# Fitting a helical minibinder against the exposed strands of a reductase

The site on this Lactobacillaceae reductase posed a mixed chemical problem: greasy side chains lay exposed on β-strands, bordered by glutamates and glutamines. A binder had to cover the nonpolar surface while leaving those polar groups with water or a partner.

Target sequence: MLYKYKKDYEKIVMGFLSYLTDFKNIRNLKDEMKLYNQTDEYQIFLYRPEPDQDFVGIVGIQMTEQFVMLRYISLAPNYRDQQNEFNLLADLAHAFPNDEVLATPEYARLLSDFTRQNHG

Starting minibinder, 91 residues: MSELVELVVRLAKFLKTIYPDPVVSEMIDAVIDELEKEDPDSPLTVDEVEEIVEDRVDEFMEENEDDEEVKRLIKEFLSIVEQLLENYENQ

Co-folded model of the target and the binder:
């Protein structure tokens, strides 16, 4: 289940972002958090499998009317497997049913594998 | 424009906003310009669109052989366009 970022979740989101190499630098991390307050073009969501569980990750996107560009996924260590990544991607696709979901090369194979499982 | 070409042109314009590098932007403009020359009575196939994109990518990769960052961004553009084309064929 995906939950749109809001200020109450800032510390949690910063924690998950800090697992990503670019955001181990605190200045980059703070700059990224500012981005999500400025436009609807950049969005971040918190992820948990069920409503009664703690958040286990985040997904960051950049979007326009037709396209959702997957920027990053960060999951808690115990959830870093393909099944949890696919469950998150399924929730992302359901949140944007009229958009093409695309990925940078880093996530392109994961997204391709997800798409084949759902169509094949 | 055909539905396919219109979709690829819209993606290319979106990727211009993501990749503001002047060389990458010039390549993307060249792709858009060529795609917009489509004869409406003879719509381009997925393979023909892919060939147009690959030809421009190859041209700019050669012209910028010494610029590893530009080459990386060009490869990212190609990867994303290829994802769109694959999705289109599977619908």
């Amino acid at each position: 289940m995906l939950y749109k970022y809001k200020k109450d979740y800032e510390k949690i989101v910063m924690g998950f972002l800090s697992y990503l190499t670019d955001f181990k630098n605190i200045r980059n991390l703070k700059d990224e958090m500012k981005l999500y307050n400025q436009t609807d073009e950049y969005q971040i969501f918190l992820y948990r499998p069920e409503p009664d569980q703690d958040f286990v990750g985040i997904v960051g996107i950049q979007m326009t009317e037709q396209f959702v560009m997957l920027r990053y996924i960060s999951l808690a260590p115990n959830y870093r497997d393909q099944q949890n990544e696919f469950n998150l991607l399924a929730d992302l696709a359901h949140a944007f049913p009229n958009d093409e979901v695309l990925a940078t090369p880093e996530y392109a194979r994961l997204l391709s594998d997800f798409t084949r499982q759902n169509h094949g | 424009m055909s539905e396919l070409v219109e979709l690829v042109v819209r993606l290319a314009k979106f990727l211009k906003t993501i990749y503001p590098d002047p060389v990458v932007s010039e390549m993307i403009d060249a792709v858009i310009d060529e795609l917009e020359k489509e004869d409406p009575d003879s719509p381009l196939t997925v393979d023909e669109v892919e060939e147009i994109v690959e030809d421009r990518v190859d041209e700019f990769m050669e012209e910028n052989e010494d610029d590893e960052e530009v080459k990386r961004l060009i490869k990212e553009f190609l990867s994303i366009v290829e994802q769109l084309l694959e999705n289109y064929e599977n619908q």

All structures, and all verdicts on whether binding rose, fell or held, were computed rather than measured.

Binder helix 1 initially laid Leu7, Arg10, Leu11, Phe14 and Ile18 over the region around target Phe67 and Met69. Helix 4 ran along target Glu100 to Pro105. Every mutation below was made in the binder, and each mutant was compared with the running best, initially the starting design.

## The patch around target Phe67, Met69 and Leu102

I80T+Q91Y came out far behind in the prediction. Binder Ile80 had rested against target Met69 and Leu102, while the terminal Gln91 hydrogen-bonded to target Glu100. The mutant could not be placed reliably. Smaller, more polar threonine may have covered the patch poorly, although the lost hydrogen bond could also have mattered.

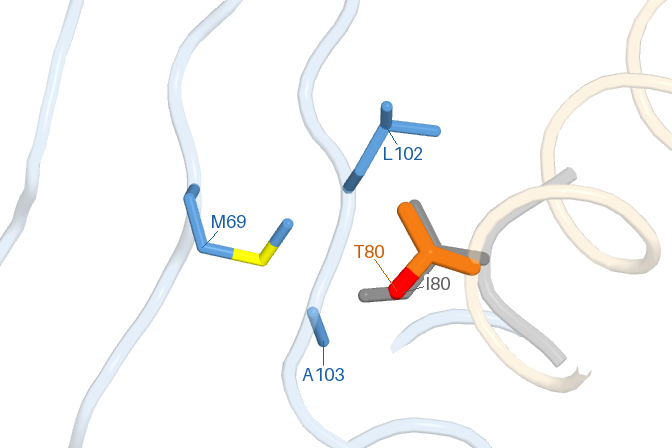
I80T is shown with the old side chain gray, the new one orange, and target Met69, Leu102 and Ala103 blue. Each close-up shows one of several predicted models, with close polar atoms joined by dashes; some don't hold up in repeat predictions, and the text doesn't count them.

With L11G+N87R, the modelled interface deteriorated sharply. Binder Leu11 had spanned target Phe67 and Leu102, whereas glycine only grazed Phe67. Binder Arg87 gained a salt bridge to target Glu100 and a hydrogen bond to the Val101 backbone, but these apparently could not offset a glycine that removed packing and probably loosened helix 1.

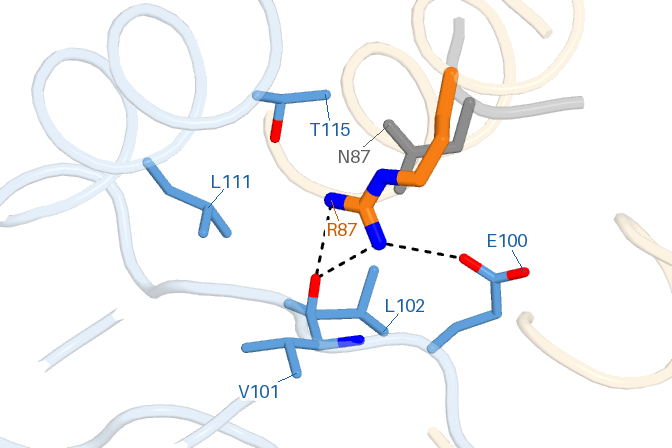
N87R appears beside target Glu100, Val101 and Leu102.

E76Y+Q83A+E86Y was predicted to be very damaging, and no dependable binding mode emerged. Binder Glu76 had contacted target Pro105, binder Gln83 had hydrogen-bonded to the target Ala103 backbone, and binder Glu86 had brushed target Ser112. Alanine cannot make that side-chain bond, one plausible cost among three changes to helix 4.

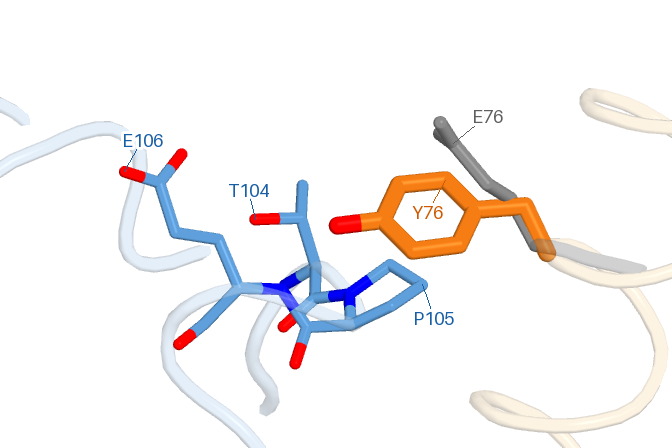
E76Y is laid onto the earlier pose near target Thr104, Pro105 and Glu106.

L11K+E86A was predicted to bind much more weakly, with its placement left uncertain. Since binder Glu86 was peripheral, the likelier cause was Lys11, which would bring a charge into leucine's greasy seat between target Phe67 and Leu102.

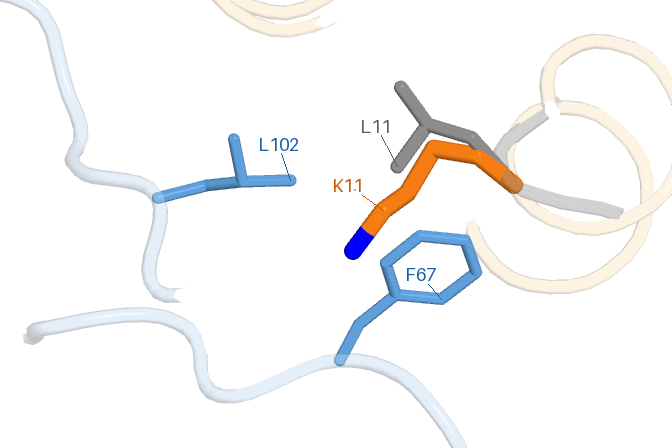
L11K is superimposed on the earlier pose beside target Phe67 and Leu102.

For E76G+I80S, the prediction fell far behind the running best. No trustworthy complex remained to inspect. Serine would offer target Met69 and Leu102 much less nonpolar surface than binder Ile80, while glycine would remove the side chain next to target Pro105 and might destabilize helix 4.

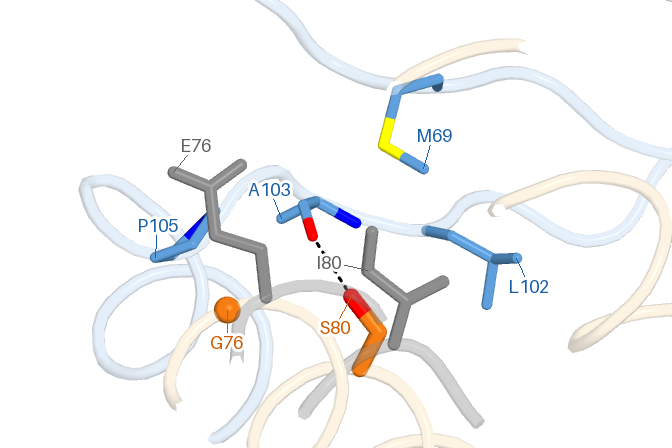
I80S and E76G are drawn with target Met69, Leu102, Ala103 and Pro105.

## Helix 1 and the target stretch from Gln62 to Met69

L11Q+L15I+I18T was predicted to be severely harmful, leaving the binder without a clear position. Binder Leu11 had covered target Phe67 and Leu102, binder Ile18 had met target Gln62 and Met69, and binder Leu15 had just reached that methionine. Two polar replacements probably made this face a poorer match for the patch.

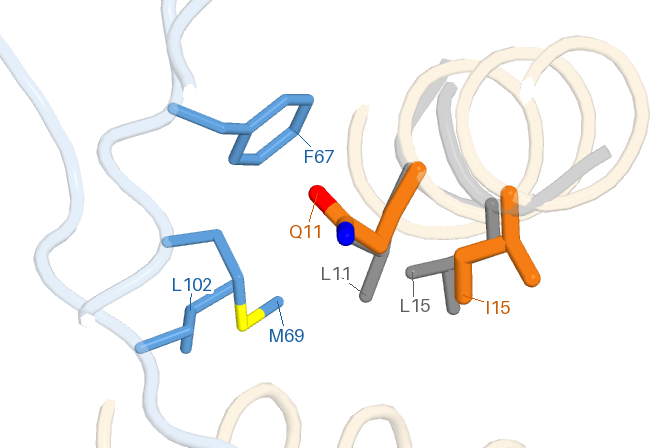
L11Q and L15I are overlaid on the earlier pose with target Phe67, Met69 and Leu102.

R10A+N87P came out behind in the prediction. Binder Ala10 still touched target Phe67 but lacked arginine's hydrogen bond to target Gln66. Binder Pro87 lost asparagine's faint contacts and, having no backbone NH, may have disturbed helix 4. Either change could have been responsible.

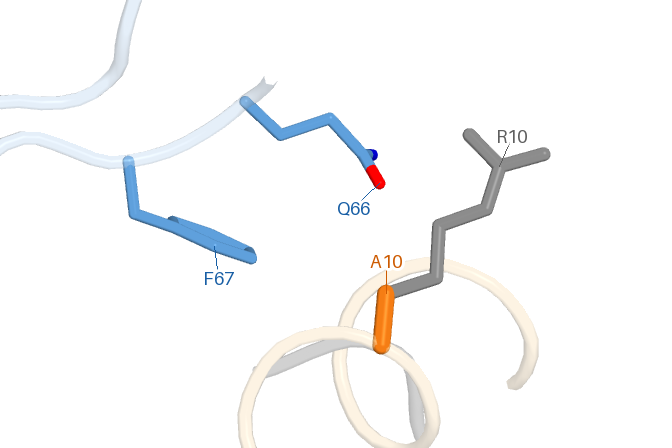
R10A is shown next to target Gln66 and Phe67.

L7F+F14M+I18L made the modelled interface deteriorate greatly, with no reliable arrangement of the partners. Binder Phe14 had lain across target Gln62, Met63, Thr64, Phe67 and Met69, flanked along its helix by Leu7 and Ile18. All three replacements were hydrophobic, suggesting that shape mattered as well as greasiness.

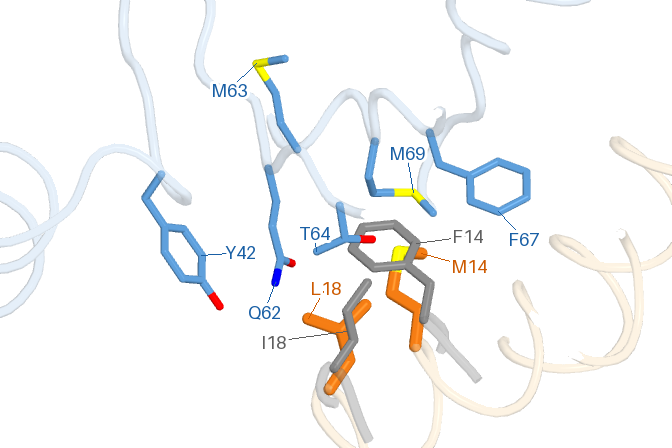
F14M and I18L appear with target Tyr42, Gln62, Thr64, Phe67 and Met69.

I18V+E76D+Q91R was predicted to bind more tightly and became the running best. Binder Val18 kept contact with target Gln62 but let go of Met69, and binder Asp76 stayed against target Pro105. Binder Arg91 gave up glutamine's hydrogen bond to target Glu100, while the unchanged binder Thr17 gained one to target Glu41. The shorter valine may have let helix 1 settle differently, but the contacts did not single out any mutation.

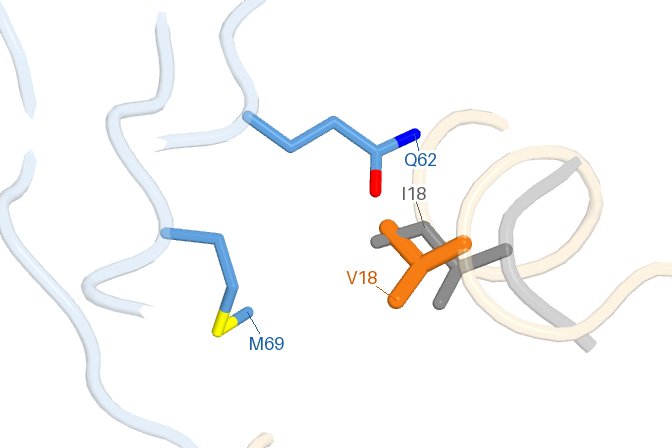
I18V is shown beside target Gln62 and Met69.

F14Y+L15K+L84F finished far behind this new running best in the prediction, without a credible docked structure. Tyrosine added a hydroxyl to the closely surrounded binder Phe14, lysine put a charge near target Met69, and phenylalanine enlarged binder Leu84 beside target Glu100. Crowding or buried polar groups could have been to blame.

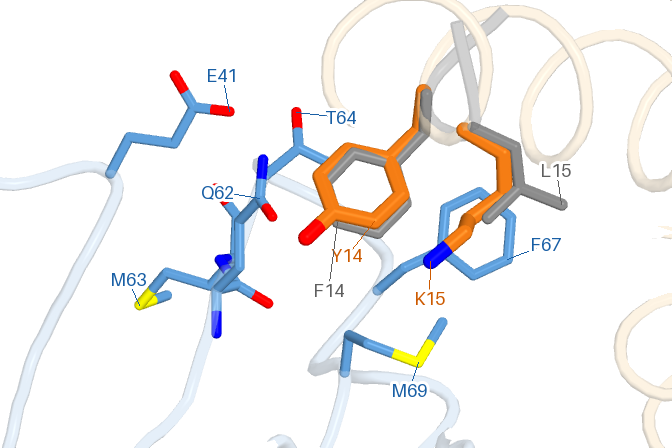
F14Y and L15K are placed on the earlier pose near target Gln62, Thr64, Phe67 and Met69.

## The two helices and the rim at target Glu41, Glu100 and Pro105

S79T+L84M was predicted to be strongly damaging. Binder Thr79 made fuller contact with target Pro105 than serine had, but binder Met84 lost leucine's contact with target Glu100 and only skimmed Leu102. Binder Leu11 also came away from target Leu102, hinting that changes on helix 4 could unsettle helix 1.

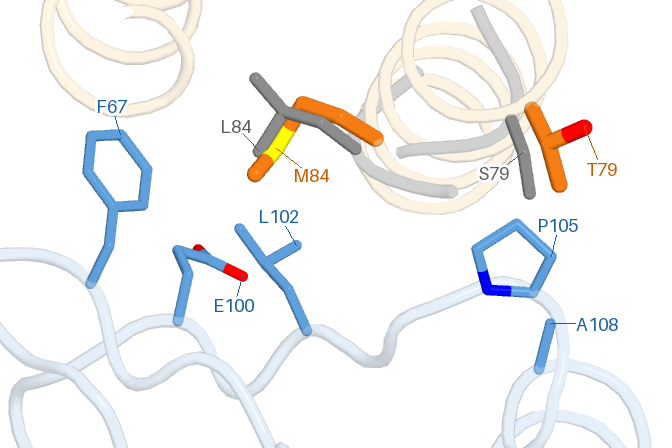
L84M and S79T are drawn with target Phe67, Glu100, Leu102 and Pro105.

F14L+R72K was predicted to bind far more weakly. Binder Leu14 retained target Thr64 and Phe67 but no longer reached Gln62, Met63 or Met69, and the bond from binder Thr17 to target Glu41 disappeared. Binder position 72 made no lasting target contact either way, so losing the broad aromatic ring was the likely cause.

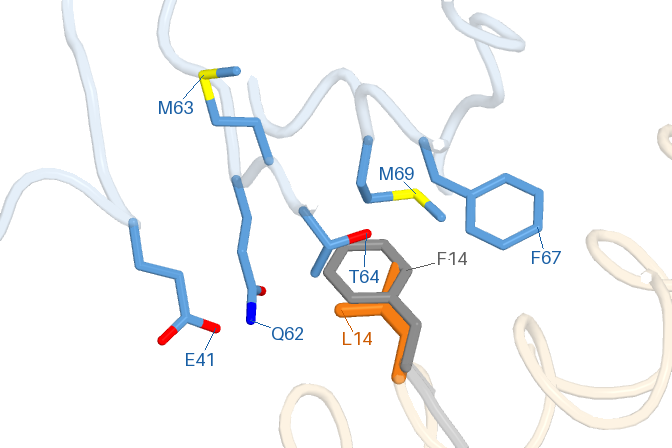
F14L appears among target Glu41, Gln62, Met63, Thr64, Phe67 and Met69.

With L7K+S79N, the modelled interface improved, and both mutations were carried forward. Binder Lys7 traded leucine's contact with target Phe67 for a salt bridge to target Glu100, and binder Asn79 settled against target Pro105, which serine had only brushed. Binder Asn87 also gained a hydrogen bond to that glutamate, and binder Arg10 leaned on target Gln66. Charge pairing at the rim plausibly helped, though neither mutation was tested alone.

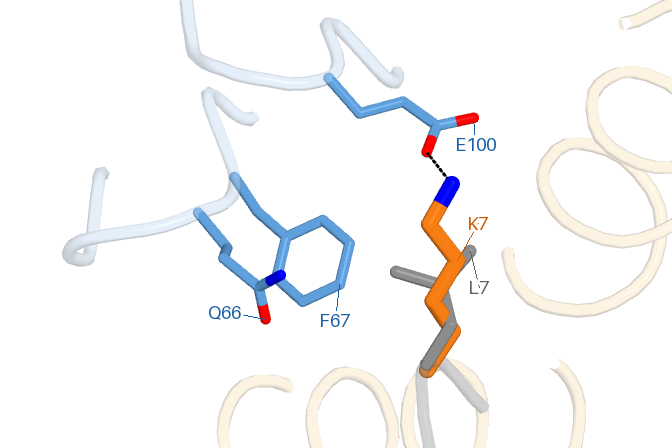
L7K is shown with target Gln66, Phe67 and Glu100.

F14I+T17R+V18I came out far behind in the prediction. Binder Arg17 replaced a hydrogen bond to target Glu41 with a salt bridge, and binder position 18 remained marginal against target Gln62. Binder Ile14, however, covered only target Thr64 and Phe67, and binder Ile80 lost target Leu102. The new charge pair apparently could not make up for the thinner packing.

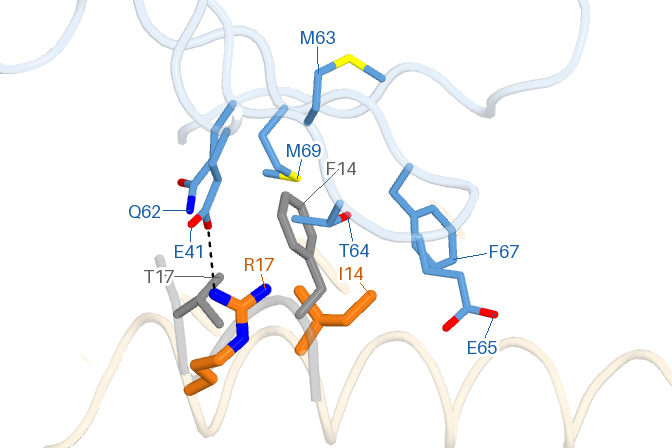
F14I and T17R are drawn near target Glu41, Gln62, Thr64, Phe67 and Met69.

L11M+F14H+Y19W was predicted to be highly harmful, and its docking was unresolved. It replaced binder Leu11 and Phe14, both seated on target Phe67, and enlarged a binder loop residue that had grazed target Pro105. Histidine's smaller, more polar ring may have been a poor substitute for phenylalanine, though its share of the loss was unknown.

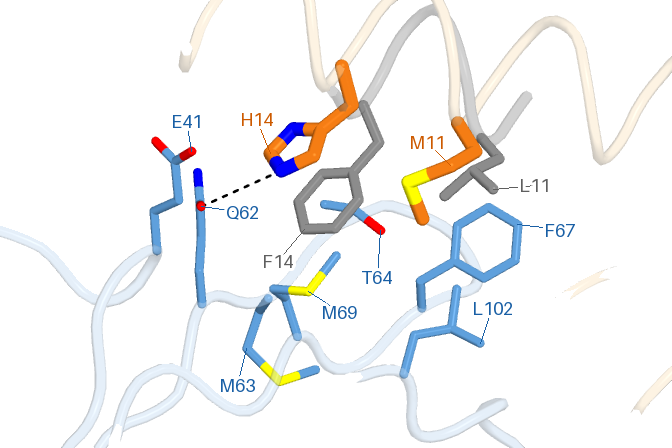
F14H and L11M appear with target Gln62, Thr64, Phe67, Met69 and Leu102.

## Along target Glu100 to Ala103

D41K+N87I was predicted to bind more weakly. Binder position 41, in a loop, had no persistent target contact before or after. Binder Ile87 could not keep asparagine's hydrogen bond to target Glu100, which probably explained the decline, even though binder Lys7 gained contact with target Phe67.

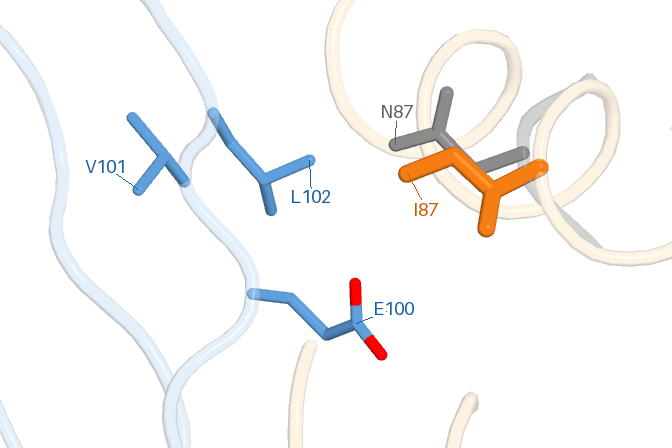
N87I is shown beside target Glu100, Val101 and Leu102.

After L11F+D76Y, the modelled interface deteriorated severely. Binder Phe11 kept target Phe67 and Leu102 and added Met69, while binder Tyr76 still met target Pro105. These contacts did not explain the loss, although the bulkier rings may have strained the fit.

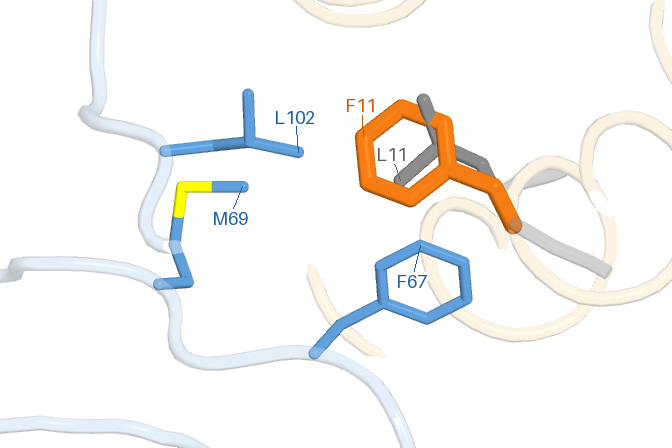
L11F is drawn with target Phe67, Met69 and Leu102.

N87E+N90H was predicted to be very damaging. Binder Glu87 lost the hydrogen bond to target Glu100 and merely skimmed target Thr115, while binder His90 lost a faint contact with target His119. Repulsion between the two glutamates was a reasonable explanation.

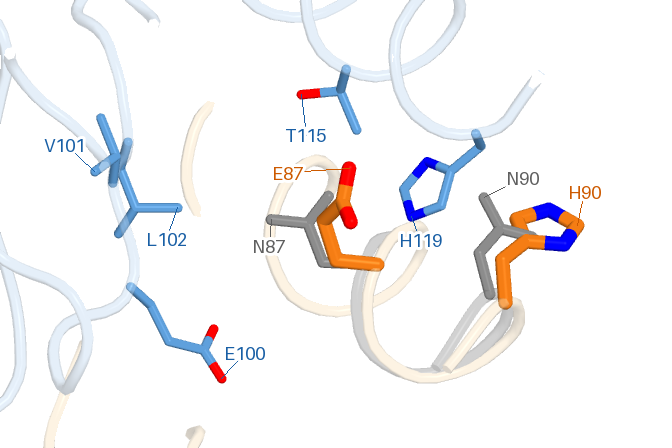
N87E and N90H appear near target Glu100, Thr115 and His119.

L15A+Q83I landed far behind in the prediction and yielded no convincing complex. Isoleucine could not reproduce the hydrogen bond from binder Gln83 to the target Ala103 backbone. Binder Leu15 had scarcely touched target Met69, but shortening it might have weakened the binder's own core.

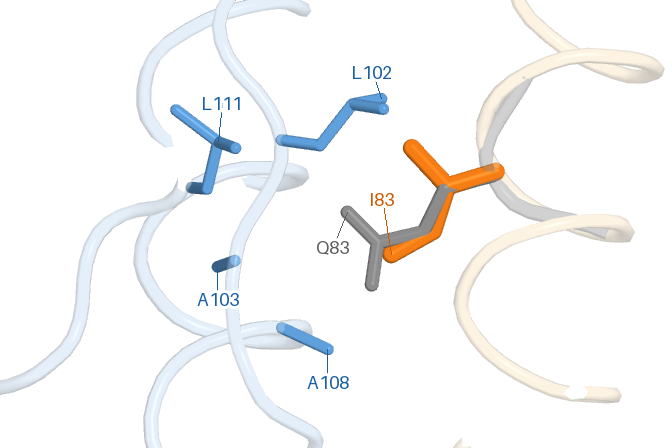
Q83I is laid onto the earlier pose beside target Leu102, Ala103, Ala108 and Leu111.

## The whole interface

The best design overall carried L7K+I18V+E76D+S79N+Q91R. It was predicted to bind much more tightly than the starting design, with a confidently modelled interface.

Final sequence: MSELVEKVVRLAKFLKTVYPDPVVSEMIDAVIDELEKEDPDSPLTVDEVEEIVEDRVDEFMEENEDDEEVKRLIKDFLNIVEQLLENYENR

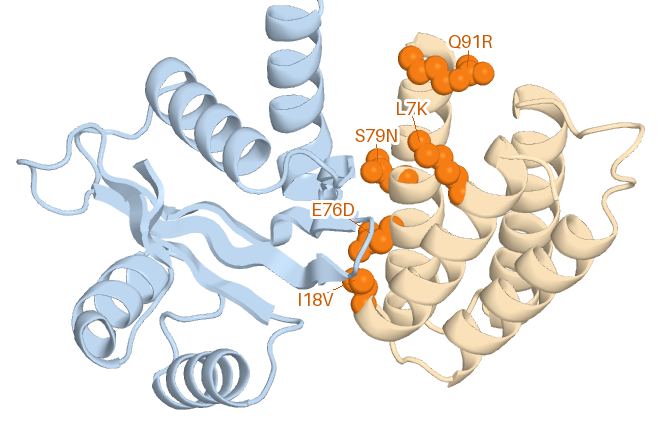
The final complex shows the target in pale blue, the binder in pale orange, and side chains differing from the start as orange spheres.

The predictions favored a closely fitted hydrophobic center: binder Phe14 spread across the target strands, binder Leu11 between target Phe67 and Leu102, and binder Ile80 over target Met69 and Leu102. Every mutant that altered one of these three fell far behind, although each carried other mutations too.

Around that center, they favored polar partners for the target's polar groups. Binder Lys7 and Asn87 met target Glu100, while binder Arg10, Thr17 and Gln83 hydrogen-bonded to target Gln66, Glu41 and the Ala103 backbone, respectively. Compact binder Asp76 and Asn79 sat against target Pro105.

The predictions argued against shrinking, enlarging or adding polarity to the central side chains, putting glycine or proline in the contact helices, removing the amide at binder position 83, and placing an acid opposite target Glu100. New salt bridges did not rescue mutants that had also lost central packing.